The target is a PH (Pleckstrin Homology) domain-containing protein from Pseudonocardiaceae.

Target sequence: MPLSAVVRERCRALLPPGTEIRYLFPVTAGSVLSFVQKPFIVVVTAENVIMLECSWLSHDRPKAVHWTYRRGIRLGPVDTTLDPTFTIEGTPFQTWDEYVPVIAAADAEVRDADFGPPDPLPDL

Starting minibinder sequence: SSGKTLEELLALARQAIEDAEQVARAVAEMRERGEDMTEEDERTIRTLKLQILRSMIRTARDLEPLDPAAAAYVRRKEREYRRRFFPN

Folding the sequences together gives this model.
Amino acid sequence: MPLSAVVRERCRALLPPGTEIRYLFPVTAGSVLSFVQKPFIVVVTAENVIMLECSWLSHDRPKAVHWTYRRGIRLGPVDTTLDPTFTIEGTPFQTWDEYVPVIAAADAEVRDADFGPPDPLPDL
Amino acid sequence: SSGKTLEELLALARQAIEDAEQVARAVAEMRERGEDMTEEDERTIRTLKLQILRSMIRTARDLEPLDPAAAAYVRRKEREYRRRFFPN
Repeated sequence: MPLSAVVRERCRALLPPGTEIRYLFPVTAGSVLSFVQKPFIVVVTAENVIMLECSWLSHDRPKAVHWTYRRGIRLGPVDTTLDPTFTIEGTPFQTWDEYVPVIAAADAEVRDADFGPPDPLPDL
Repeated sequence: SSGKTLEELLALARQAIEDAEQVARAVAEMRERGEDMTEEDERTIRTLKLQILRSMIRTARDLEPLDPAAAAYVRRKEREYRRRFFPN
């Protein structure tokens, strides 16, 4: 599921001016038992990982910043046994095969020492 | 017999009811905000509404021999949902 230049510009419009998008990938959230899967777009910048809420019906229409994380959160590993799945801060998401390398590349830019310090308690 | 346990059927029932509420909220929010809704969007919404309805019907049927009270509850929710989204 490719994200077009128009979608990239819509994402940029929701971010602080001058923000450079380094990686951009679509995800869905929801129980595997649910027919209602919520679309989000993940934006990776130098300083943050930003979760954008989309229109319920389309990844083409990002609407608002849902959450902002510091860049040091780990996105992978992606479980590719079936549809690609991974977690962000304990929340499960699904994506498409073509974005698995994007997630890996985003994590590879962050050195292991720079991933956010573990909470002495679980990050959940 | 569906091959599902009572616990699995109850989870499906809870999720179908929750999905019904989420669809209602999402549609109302889109209309309130004046979001563009294409004919494809309308078709997708209708398909989701039908999938949820079918799940409620099947789940209530499968629950009946295991937990008739739960089946009756799901059928009440299904009738409420049908009246709201399929008035004809």

All structures and effects described here are computational predictions, not experimental measurements.

Problem: Where is the Q15D candidate predicted to land relative to the starting design?

Solution: Below it. The binder's Gln15, on helix 1, lies against target Leu33 and Ser34. A shorter, charged aspartate may suit the greasy leucine poorly, though the candidate has no reliable modelled placement to confirm this.

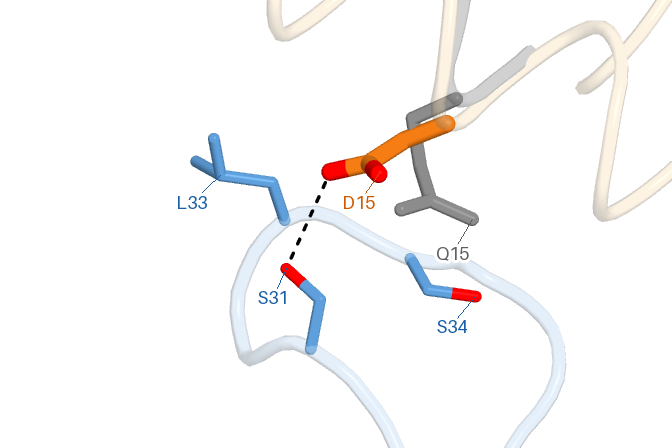
Q15D beside target Ser31, Leu33 and Ser34, with the old side chain gray, the new one orange and target residues blue. Throughout, dashed lines are the polar contacts of just the one model drawn; the discussion ignores those that don't recur across predictions.

Problem: Evaluate A11Q with Q51Y: is the predicted binder better, worse or equivalent?

Solution: Worse. Binder Ala11 on helix 1 only grazes target Leu33, while Gln51 on helix 2 rests on target Phe35. The candidate cannot be positioned with confidence, and neither mutation can be blamed alone.

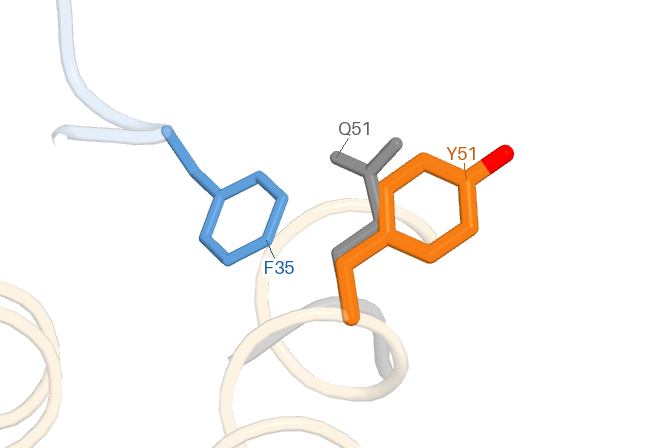
Q51Y beside target Phe35.

Problem: Classify the computed effect of V27F on affinity: enhancing, neutral or detrimental?

Solution: Neutral. Neither valine nor phenylalanine at this helix 1 position touches the target consistently, so the larger ring apparently adds nothing. The binder keeps Val27.

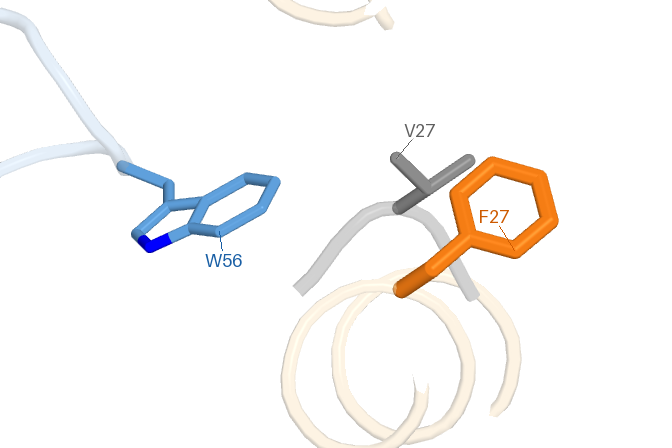
V27F with target Trp56.

Problem: Rate I52P as positive, negative or null for predicted affinity.

Solution: Negative, most likely. Binder Ile52 packs against target Phe35, and with proline no dependable complex emerges. Proline lacks the backbone hydrogen that a helix needs, so it probably distorts helix 2 besides removing a hydrophobic contact.

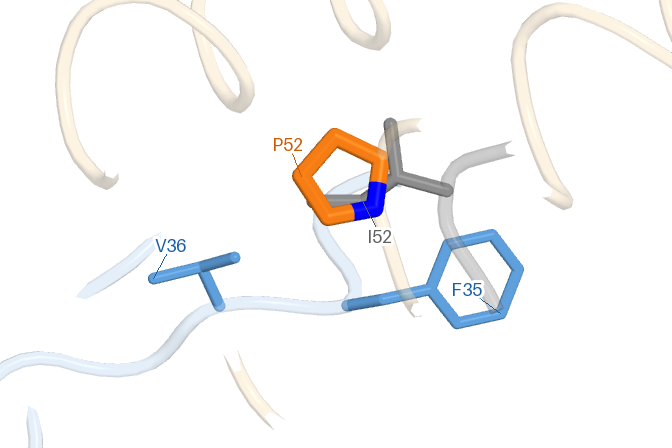
I52P beside target Phe35 and Val36.

Problem: Where does L48V land in the predictions relative to the running best, still the starting design?

Solution: On par, so it is not kept. On helix 2, binder Leu48 touches target Phe35 and Trp56, whereas valine reaches only Trp56. Binder Thr44 also replaces Met30 against target Leu57. Reaching Phe35 from position 48 seems dispensable.

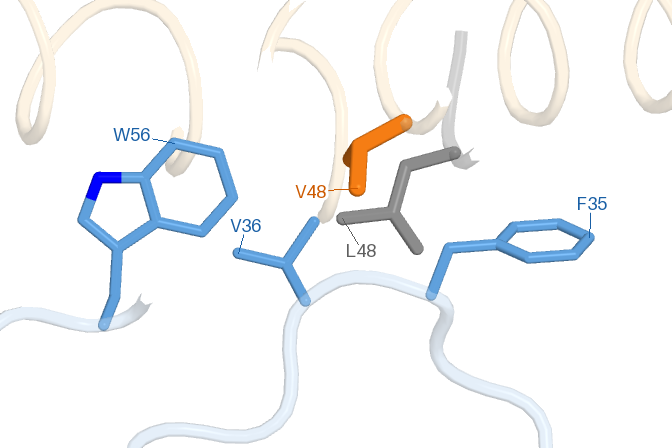
L48V among target Phe35, Val36 and Trp56.

Problem: Evaluate D41K with L48T: better, worse or equivalent in modelled binding?

Solution: Far better, and both mutations enter the running best. On helix 2, binder Asp41 touches target Leu57 and forms a salt bridge with target Arg61; lysine instead hydrogen-bonds to target Ser58. Binder Thr48 retains leucine's contacts with target Phe35 and Trp56.

Elsewhere, target Lys63 gains a salt bridge from binder Glu29 and packing from binder Arg33. Binder Glu35 hydrogen-bonds to target Ser55, while binder Met30 leaves target Leu57. The new polar network may explain the gain, but neither mutation earns the credit alone.

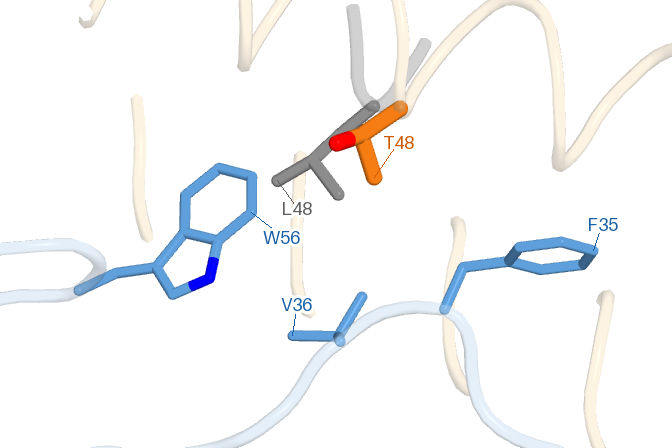
L48T among target Phe35, Val36 and Trp56.

Problem: Classify D19H with M30S: enhancing, neutral or detrimental for expected affinity?

Solution: Strongly detrimental, with no trustworthy bound arrangement. On helix 1, binder Asp19 hydrogen-bonds to target Ser34 and the backbone of Phe35, while binder Met30 leans on target Trp56. Histidine may not reproduce those bonds, and serine offers little hydrophobic surface, so either could be responsible.

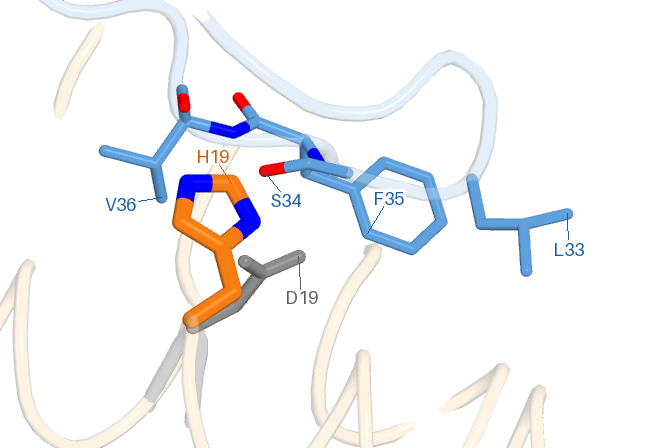
D19H laid onto the earlier design's pose, near target Leu33, Ser34, Phe35 and Val36.

Problem: Rate A11M with E35M as positive, negative or null for computed affinity.

Solution: Strongly negative, most likely. Binder Met11 packs against target Leu33, which alanine merely brushes. In the binder's loop, Met35 trades glutamate's hydrogen bond to target Ser55 for contact with target Arg61. Binder Lys41 and Arg33 also release target Ser58 and Lys63, respectively. The added packing, including binder Gln22 on target Val36, apparently cannot offset these losses.

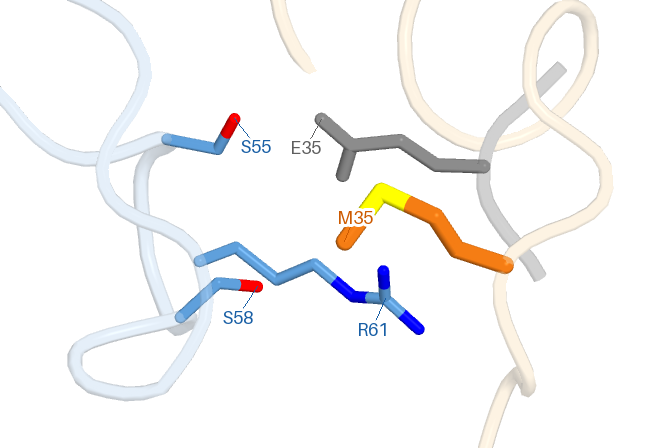
E35M near target Ser55, Ser58 and Arg61.

Problem: Where is R33S expected to land relative to the running best?

Solution: Above it, and the mutation is carried forward. Binder Arg33 on helix 1 touches target Lys63, bringing two positive charges together. Serine makes no lasting contact, so relief from repulsion is a plausible cause. Binder Val27 and Met30 also settle against target Trp56 and Leu57, respectively.

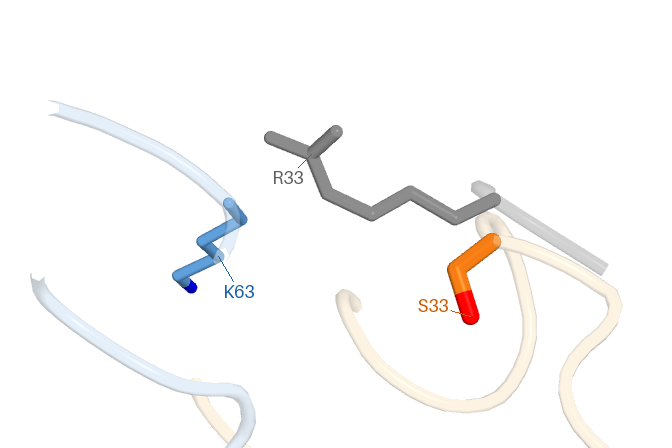
R33S with target Lys63.

Problem: Evaluate A26E: is it predicted to be a better, worse or equivalent binder?

Solution: A far worse binder. Ala26 on the binder's helix 1 sits against target Trp56. The candidate's placement is uncertain, but a long, charged glutamate probably fits badly where a methyl group meets an aromatic ring.

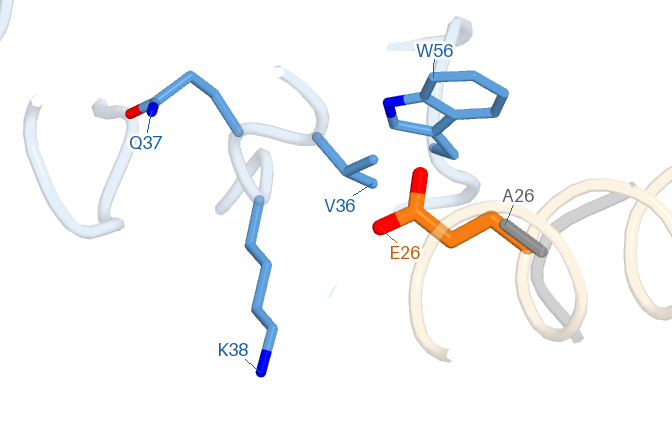
A26E laid onto the earlier design's pose, near target Val36, Gln37, Lys38 and Trp56.

Problem: Classify the modelled effect of E35D on affinity: enhancing, neutral or detrimental?

Solution: Detrimental. Binder Glu35 now hydrogen-bonds to target Ser55 and Ser58 and lies against Arg61. Aspartate keeps both hydrogen bonds and forms salt bridges with target Arg61 and Lys63, while binder Ser33 gains a hydrogen bond to target Ser55. These seemingly favorable contacts do not explain the decline.

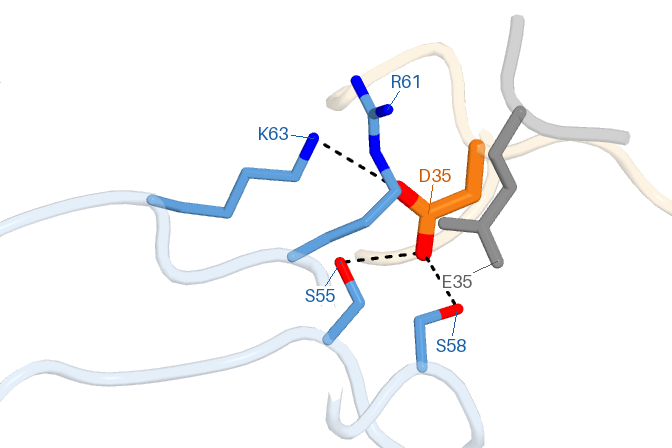
E35D near target Ser55, Ser58, Arg61 and Lys63.

Problem: Rate L12M with E35Y as positive, negative or null for predicted affinity.

Solution: Negative, most likely. On helix 1, binder Met12 touches target Leu33 just as leucine does. Binder Tyr35, however, holds none of glutamate's contacts, and binder Val27 parts from target Trp56. The lost loop hydrogen bonds are a plausible cause, though the mutations are not tested separately.

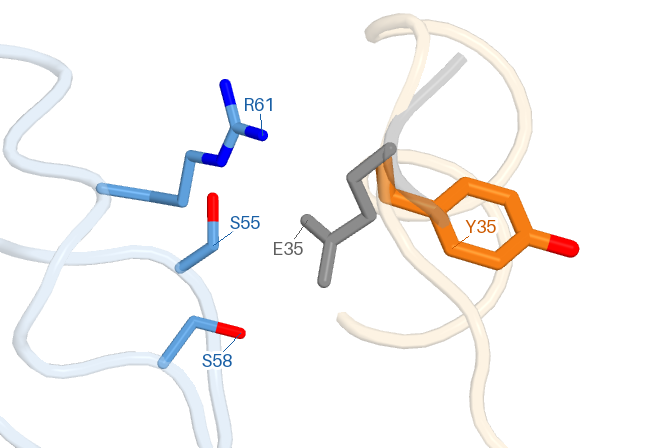
E35Y with target Ser55, Ser58 and Arg61.

Problem: Where do the predictions place M30R with T48V relative to the running best?

Solution: Below it. Binder Met30 packs against target Trp56 and Leu57, whereas arginine hydrogen-bonds to the Trp56 backbone and target Ser58. Binder Val48 keeps target Trp56 but loses Phe35, and binder Val27 and Lys41 slip off Trp56 and Leu57, respectively. The new bonds seem not to repay the lost packing.

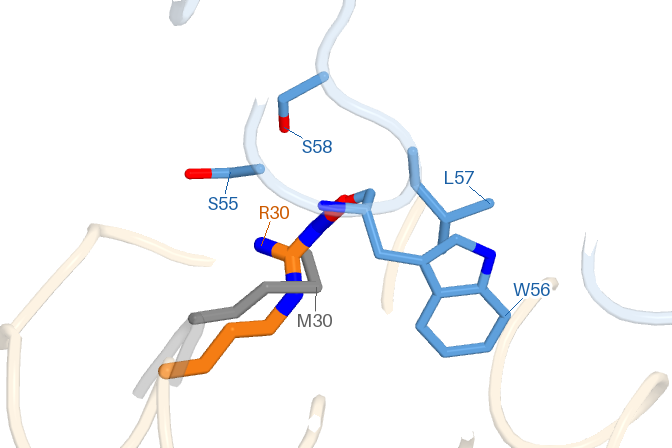
M30R beside target Ser55, Trp56, Leu57 and Ser58.

Problem: Evaluate D19G with M30F: better, worse or equivalent in computed binding?

Solution: Far worse. Binder Gly19 forfeits aspartate's hydrogen bonds and only skims target Phe35, while binder Phe30 keeps target Leu57 but not Trp56. Binder Leu12, Gln15 and Val27 also shed contacts, suggesting that the pair loosens the fit along helix 1.

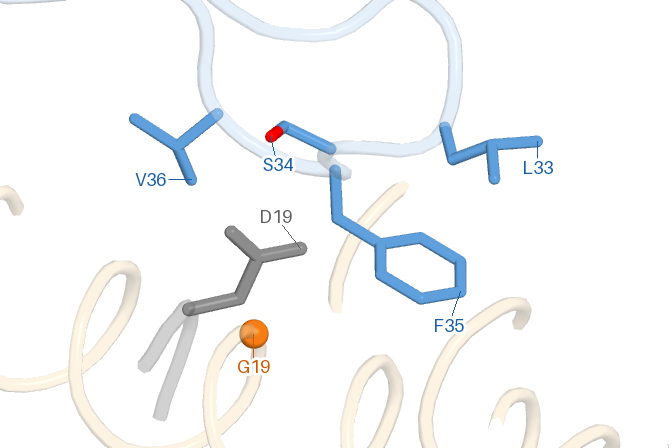
D19G near target Leu33, Ser34, Phe35 and Val36.

Problem: Classify the predicted effect of Q22Y on affinity: enhancing, neutral or detrimental?

Solution: Enhancing, and it joins the running best. On helix 1, binder Gln22 scarcely reaches target Ser34, Val36 and Lys38. Tyrosine packs against target Val36, Lys38 and Trp56, its broad ring probably covering surface that glutamine leaves exposed. The gain comes even though binder Thr48 loses touch with target Phe35.

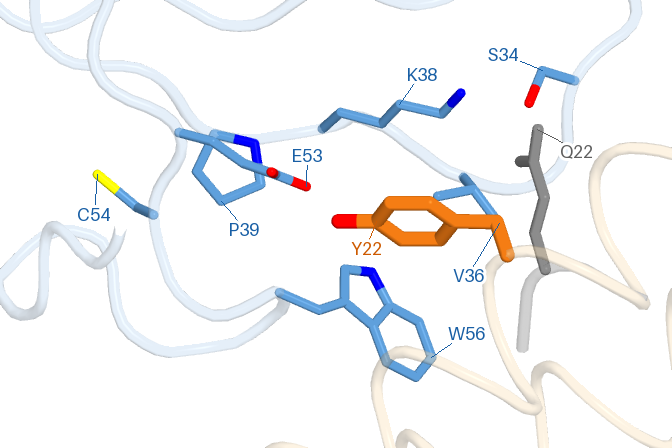
Q22Y among target residues including Val36, Lys38 and Trp56.

Problem: Rate Y22L as positive, negative or null for modelled affinity.

Solution: Negative, most likely. Binder Leu22 keeps target Val36 but misses Lys38 and Trp56, so hydrophobicity without tyrosine's reach appears insufficient. Binder Glu29 also comes near the similarly charged target Glu53. New contacts from binder Val23 to target Val36 and binder Thr48 to target Phe35 do not compensate.

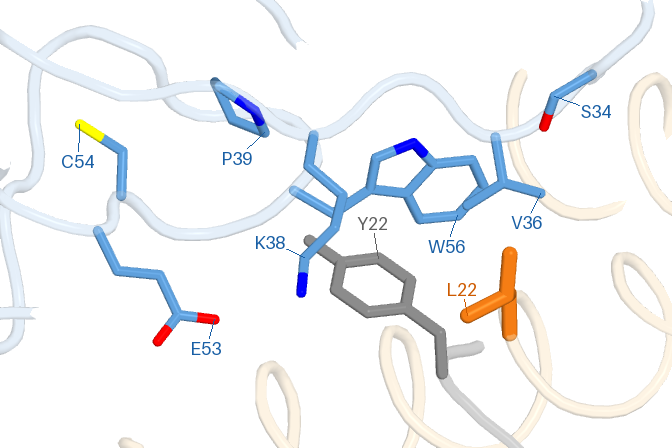
Y22L among target residues including Val36, Lys38, Glu53 and Trp56.

Problem: Where is Q15R with Y22M predicted to land relative to the running best?

Solution: Far below it. Binder Arg15 still lies against target Leu33 and Ser34 but lacks glutamine's hydrogen bond to target Ser31. Binder Met22 reaches target Val36 and Lys38 but not Trp56. Either loss could contribute, despite binder Thr48 regaining target Phe35.

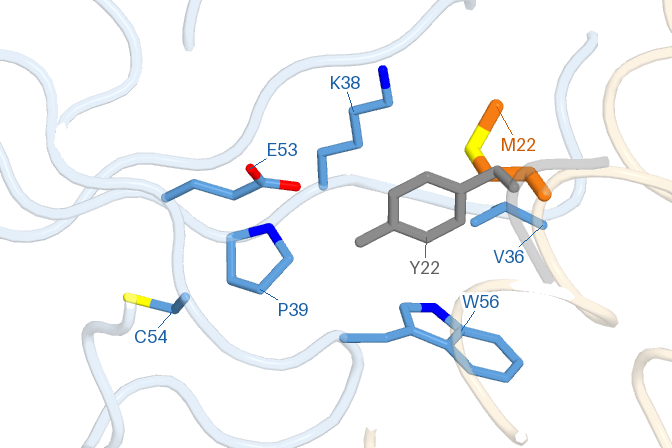
Y22M among target residues including Val36, Lys38 and Trp56.

The best design overall carries Q22Y, R33S, D41K and L48T. It is predicted to bind far better than the start, through a confidently modelled interface.

Final sequence: SSGKTLEELLALARQAIEDAEYVARAVAEMRESGEDMTEEKERTIRTTKLQILRSMIRTARDLEPLDPAAAAYVRRKEREYRRRFFPN

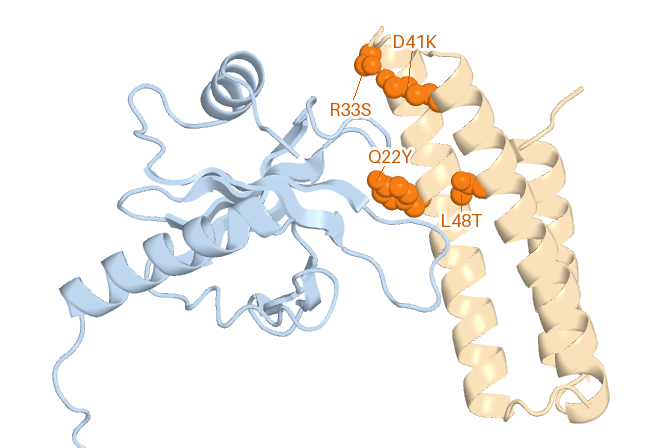
The whole final complex, with the target pale blue, the binder pale orange and side chains that differ from the start as orange spheres.

For this target, the predictions favor a binder that covers two hydrophobic loop patches. Around target Trp56 and Leu57, they favor an aromatic Tyr22, a small Ala26 and nonpolar Val23, Val27, Met30 and Ile45 on the binder, supported by Thr44 and Thr48. In the other patch, target Leu33 is covered by binder Leu12 and Gln15, and target Phe35 by binder Gln51, Ile52 and Ser55.

The favored polar contacts border this packing. Binder Gln15 hydrogen-bonds to target Ser31, and binder Asp19 to target Ser34 and the Phe35 backbone. Binder Glu35 bonds to target Ser55 and Ser58, with binder Lys41 sharing the latter. Near target Lys63, the preferred binder has an acidic Glu29 and a small, neutral Ser33.

The predictions disfavor arginine at binder position 33, proline at 52, glutamate at 26, aspartate at 15 and leucine in place of Tyr22. Every candidate that replaces binder Asp19, Met30 or Glu35 also falls behind, although most of those carry a second mutation that may share the blame.